Student: The target is a bacterial O-acetyl-ADP-ribose deacetylase, with this sequence: MTFPVTQKAGTIVRHIELPSSRHLILVNNDLLSEPVDCIVNPANGGLSHGGGLAAQIAIAAGEALENEGSEIVKNKGRIPTGQAVATNAGNLKFKGVIHAIGPCVGQGNELELLVSAIYNSLVIANENDWSSISIPGISSGIFSVPLEICSKGYILGIIKLLREFPETNLKIIRICLLQGKLLDLVSQEIDKRKEIFREL

The starting nanobody is: QVQLVESGGGLVQAEGSLRLSCLVSGDIEEYYILGWYRQAPGKQREFVARIISESNIKYADSVRGRFTISKDNSKKTLYLQMGSLQPEDTAVYYCRLLQYTTYWGQGTQVTVSS

Tutor: All structures and binding effects here are computed by a model, and none is measured.

Student: Numbering each chain sequentially, what does L to H at position 98 in the nanobody's CDR3 do?

Tutor: Predicted affinity is much lower. L98 rests against the target's E195, I196 and E199, and with histidine there is no reliable pose. A polar ring is probably a poor substitute for leucine beside the hydrophobic I196.

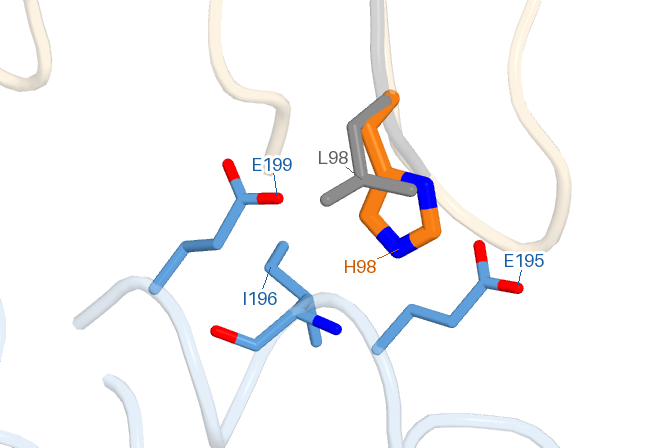
L to H at position 98, overlaid on the baseline pose near E195, I196 and E199, with the old side chain gray, the new one orange and target residues blue. Here and below, any dashes link polar atoms that lie close in one sampled model; the text follows the consensus of the predictions, so the two can differ.

Student: What about Y to A at position 32 with I to K at position 33, in CDR1?

Tutor: The modelled interface deteriorates sharply, and the binder's placement becomes uncertain. Y32 makes a backbone hydrogen bond to the target's R163, while I33 lies against its I196 and E199. Removing a ring could loosen the loop, and lysine could spoil a nonpolar contact, but the effects cannot be separated.

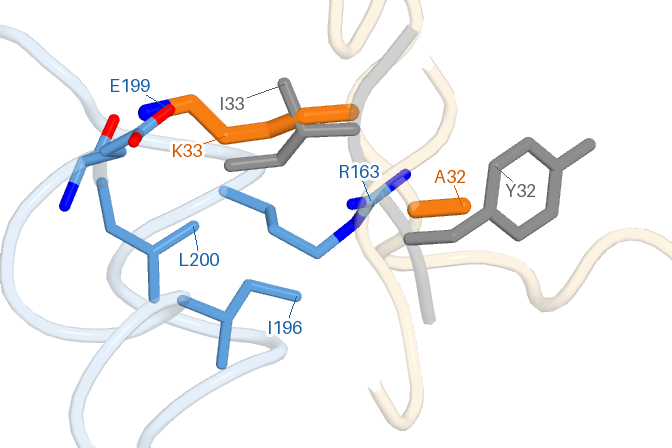
Y to A at position 32 and I to K at position 33, overlaid on the baseline pose near target R163, I196, E199 and L200.

Student: And T to I at both positions 101 and 102, in CDR3?

Tutor: That pair is predicted to be strongly deleterious. T101 has no consistent target contact and T102 only grazes the target's E195, so the contacts don't explain why no convincing pose remains.

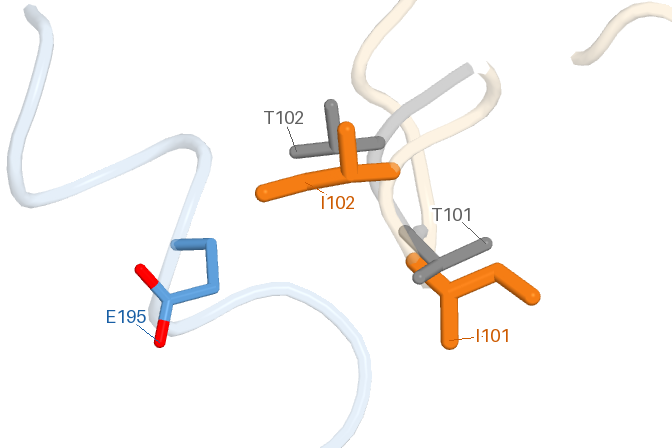
T to I at positions 101 and 102, with target E195.

Student: How about R to F at position 50 in CDR2, with T to L at position 102?

Tutor: Predicted affinity is again far lower, with no dependable pose. R50 only brushes the target's E199 and L200, and T102 its E195. Both mutations put hydrophobic groups near glutamates, which may be unfavorable, though neither can be blamed individually.

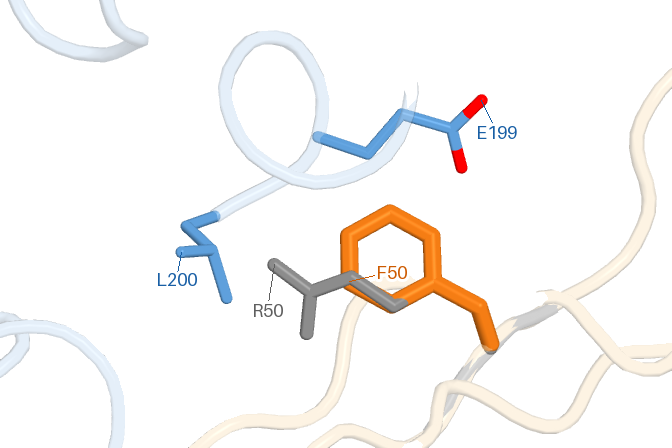
R to F at position 50, overlaid on the baseline pose near target E199 and L200.

Student: What happens with T to K at position 101?

Tutor: The modelled interface improves, and this design becomes the baseline. Neither threonine nor lysine touches the target consistently, so the contacts leave the gain unexplained. An effect on loop shape or overall charge is possible.

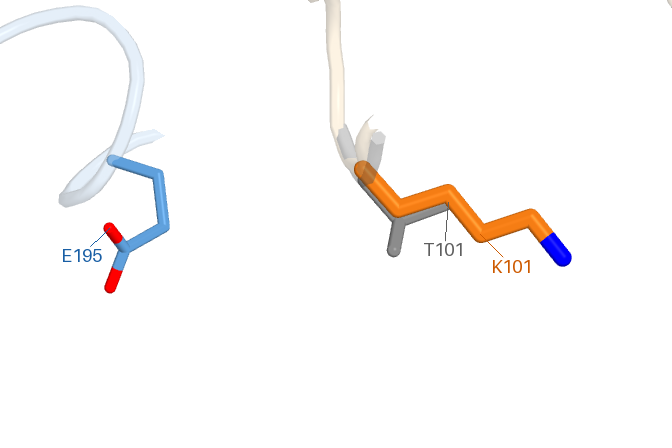
T to K at position 101, with target E195.

Student: With K101 in place, what of I to V at position 52 in CDR2, plus Y to R at position 100 in CDR3?

Tutor: Together they are predicted to be neutral, so the baseline stays. The shorter valine keeps the backbone hydrogen bond and packing with the target's R163 but loses L200. Y100 lies against the target's K192 and R193, whereas arginine just brings a like charge near them. New hydrogen bonds, from binder R50 and S55 to the backbones of target E199 and E164 respectively, may compensate.

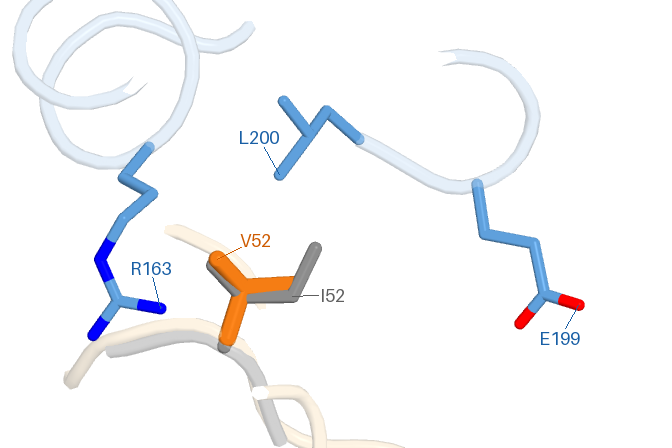
I to V at position 52, with target R163, E199 and L200.

Student: And Y to R at position 100 alone?

Tutor: Predicted affinity is essentially unchanged, and the baseline keeps its tyrosine. Arginine packs against the target's K192, though no longer R193, and sits close to both positive charges. Apparently this position can do without an aromatic ring.

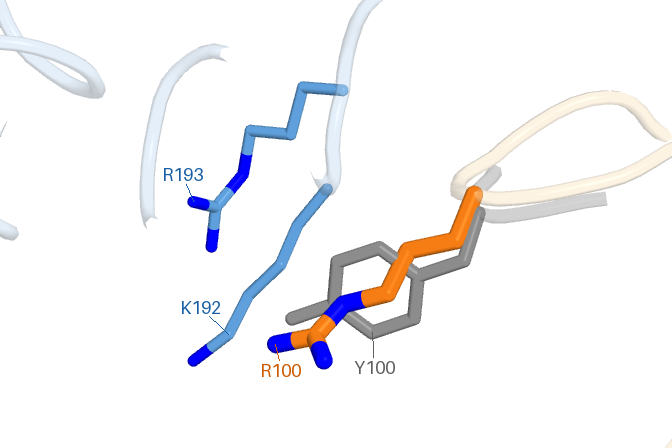
Y to R at position 100, with target K192 and R193.

Student: What does N to T at position 56 in CDR2 do?

Tutor: The modelled interface deteriorates. N56 hydrogen-bonds to the backbone of the target's R163 and touches its P166. Threonine keeps the proline contact but loses the bond, perhaps because its hydroxyl cannot reach as far as the amide. New packing of binder S53 against R163 does not make up the difference.

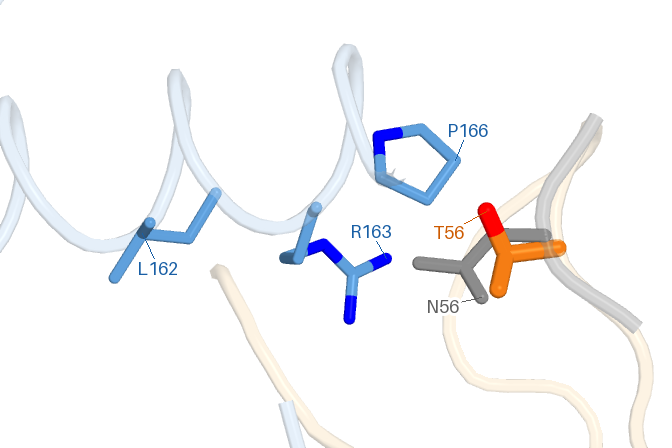
N to T at position 56, with target L162, R163 and P166.

Student: And R to S at position 96, in CDR3?

Tutor: Predicted affinity is much lower. R96 forms a salt bridge with the target's E199, which the short, uncharged serine cannot replace. The pose becomes unreliable, suggesting that this charge pair anchors the binder.

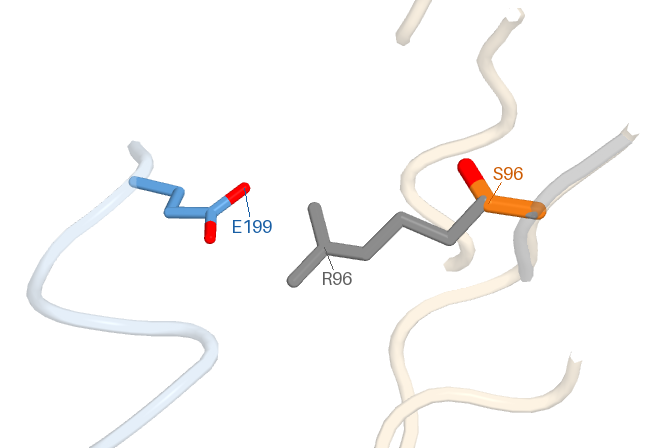
R to S at position 96, overlaid on the baseline pose near target E199.

Student: What about R to S at position 50?

Tutor: This one is predicted to be neutral and is not kept. R50 has only a glancing contact with the target's E199, serine makes no lasting contact, and binder I52 loses its packing against target L200. Of the two arginines near E199, only the salt-bridging one seems essential.

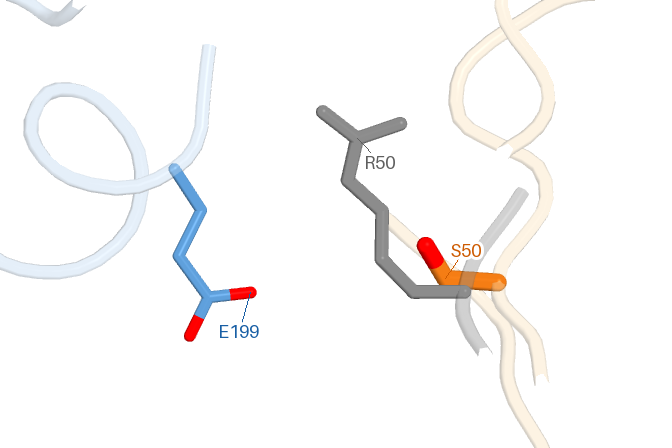
R to S at position 50, with target E199.

Student: How do I to S at position 52 and Y to N at position 100 fare together?

Tutor: The modelled interface deteriorates badly, leaving no trustworthy pose. I52 packs against the target's R163 and L200, and Y100 against its K192 and R193. Smaller polar residues probably give up nonpolar surface at both patches, though either mutation could dominate.

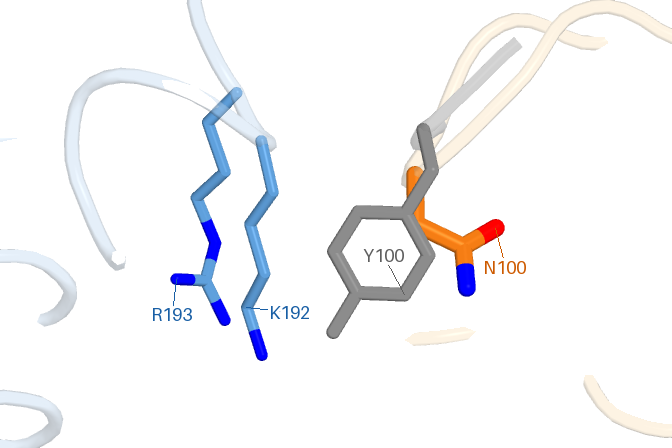
Y to N at position 100, overlaid on the baseline pose near target K192 and R193.

Student: And I to R at position 52 with L to I at position 98?

Tutor: The combination is predicted to be highly deleterious, and the binder has no clear placement. Arginine would put a positive charge where I52 meets the target's R163. Isoleucine branches closer to the backbone than leucine and might fit poorly against the target's I196. Either could be responsible.

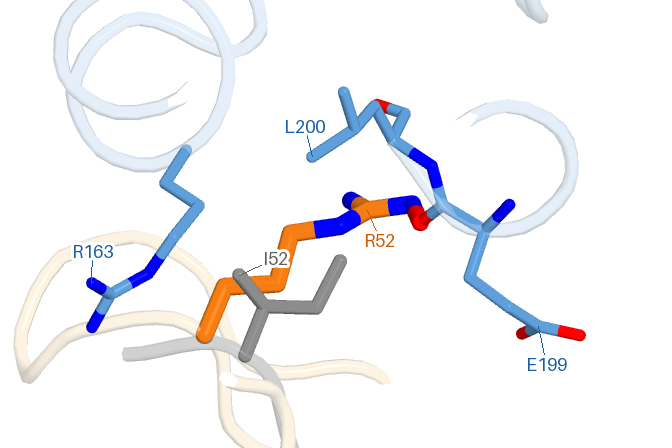
I to R at position 52, with target R163, E199 and L200.

Student: What about L to Y at position 98?

Tutor: Predicted affinity is far lower, without a credible pose. The spot that leucine fills against the target's E195, I196 and E199 may be too tight for a ring, which would also fit the histidine result.

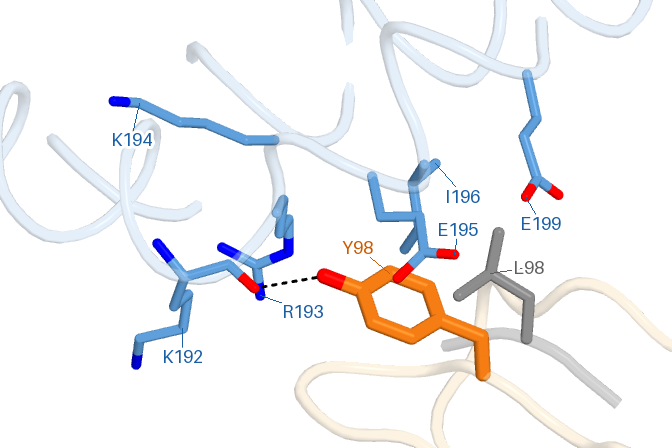
L to Y at position 98, with target K192 to I196 and E199.

Student: And S to M at position 53, in CDR2?

Tutor: The modelled interface deteriorates severely. S53 only skims the target's R163, yet methionine leaves the pose unresolved. There is little contact to lose, so crowding by the longer side chain is a plausible cause.

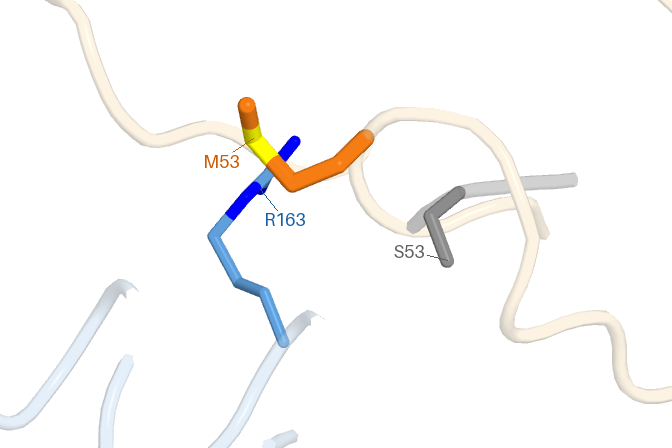
S to M at position 53, overlaid on the baseline pose near target R163.

Student: What does L to H at position 98 do now that the baseline carries K101?

Tutor: It is still predicted to be strongly deleterious. No firm pose emerges, so K101 does not appear to offset the loss of leucine's fit against the target's E195, I196 and E199.

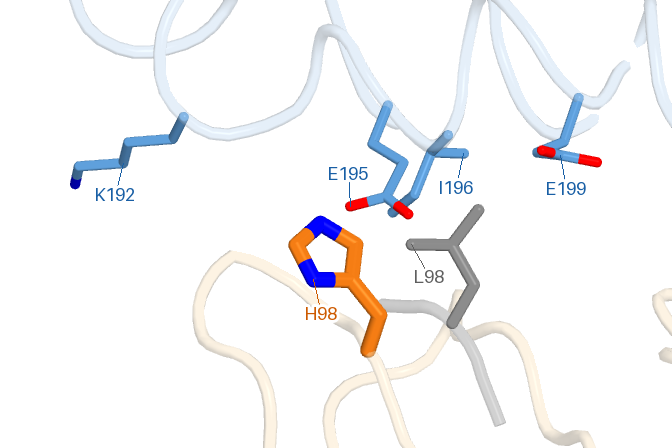
L to H at position 98, with target K192, E195, I196 and E199.

Student: How about S to T at position 53 with Y to K at position 100?

Tutor: Predicted affinity is higher, and this becomes the baseline. Threonine, one methyl larger than serine, packs against the target's R163. Lysine keeps the packing with the target's K192 and R193 despite sharing their charge, perhaps through its hydrocarbon stretch. Binder E29, in CDR1, also gains a salt bridge with R193. Neither mutation appears alone, so the credit belongs to the pair.

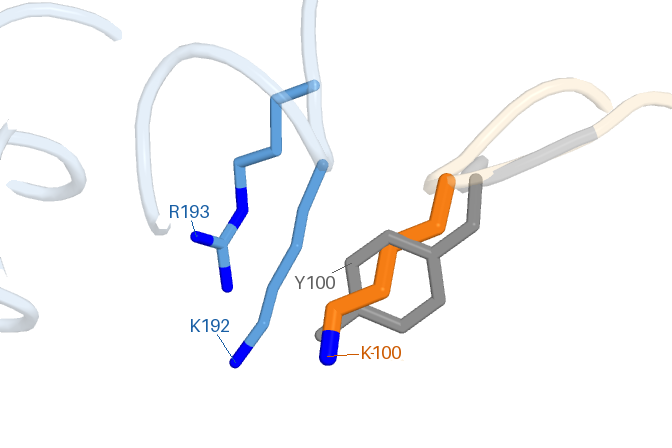
Y to K at position 100, with target K192 and R193.

Student: Which design is best overall?

Tutor: That one, carrying S to T at position 53, Y to K at position 100 and T to K at position 101. Its predicted affinity is much higher than the starting design's, although the modelled interface is only moderately certain. Its sequence is: QVQLVESGGGLVQAEGSLRLSCLVSGDIEEYYILGWYRQAPGKQREFVARIITESNIKYADSVRGRFTISKDNSKKTLYLQMGSLQPEDTAVYYCRLLQKKTYWGQGTQVTVSS

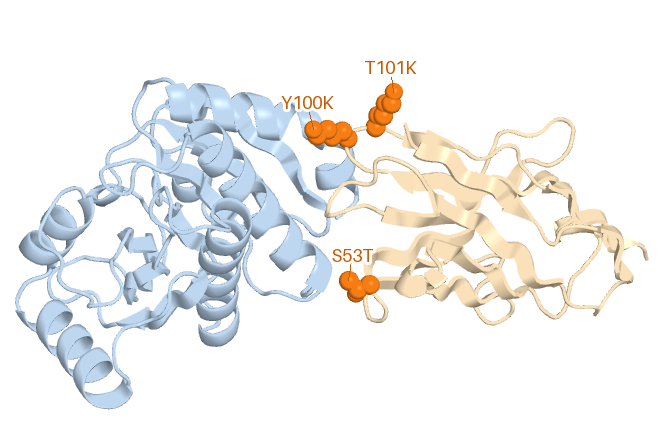
The whole final complex, with the target pale blue, the binder pale orange and side chains that differ from the start as orange spheres.

Student: So what does this target want from a binder?

Tutor: The predictions favor gripping two helical patches. At the target's E195, I196 and E199, they favor leucine at binder position 98 and a salt-bridging arginine at 96, with I33 packing alongside. At the target's K192 and R193, position 100 accepts a long or large side chain, whether tyrosine, arginine or lysine, and binder E29 can supply an opposite charge.

Around the target's R163, they favor a hydrogen-bonding asparagine at binder position 56, a small residue at 53 and probably a branched nonpolar one at 52. Binder Y32 adds a backbone hydrogen bond, while Y31 covers the target's L156, I159, K160 and R163, though no design probes its role. Lysine at 101 is favored without an evident contact.

The predictions argue against histidine or tyrosine at 98, methionine at 53, and losing the arginine at 96 or the amide at 56. Hydrophobic replacements at 102 and polar or charged ones at 33 and 52 also look risky, though that evidence comes only from paired mutations.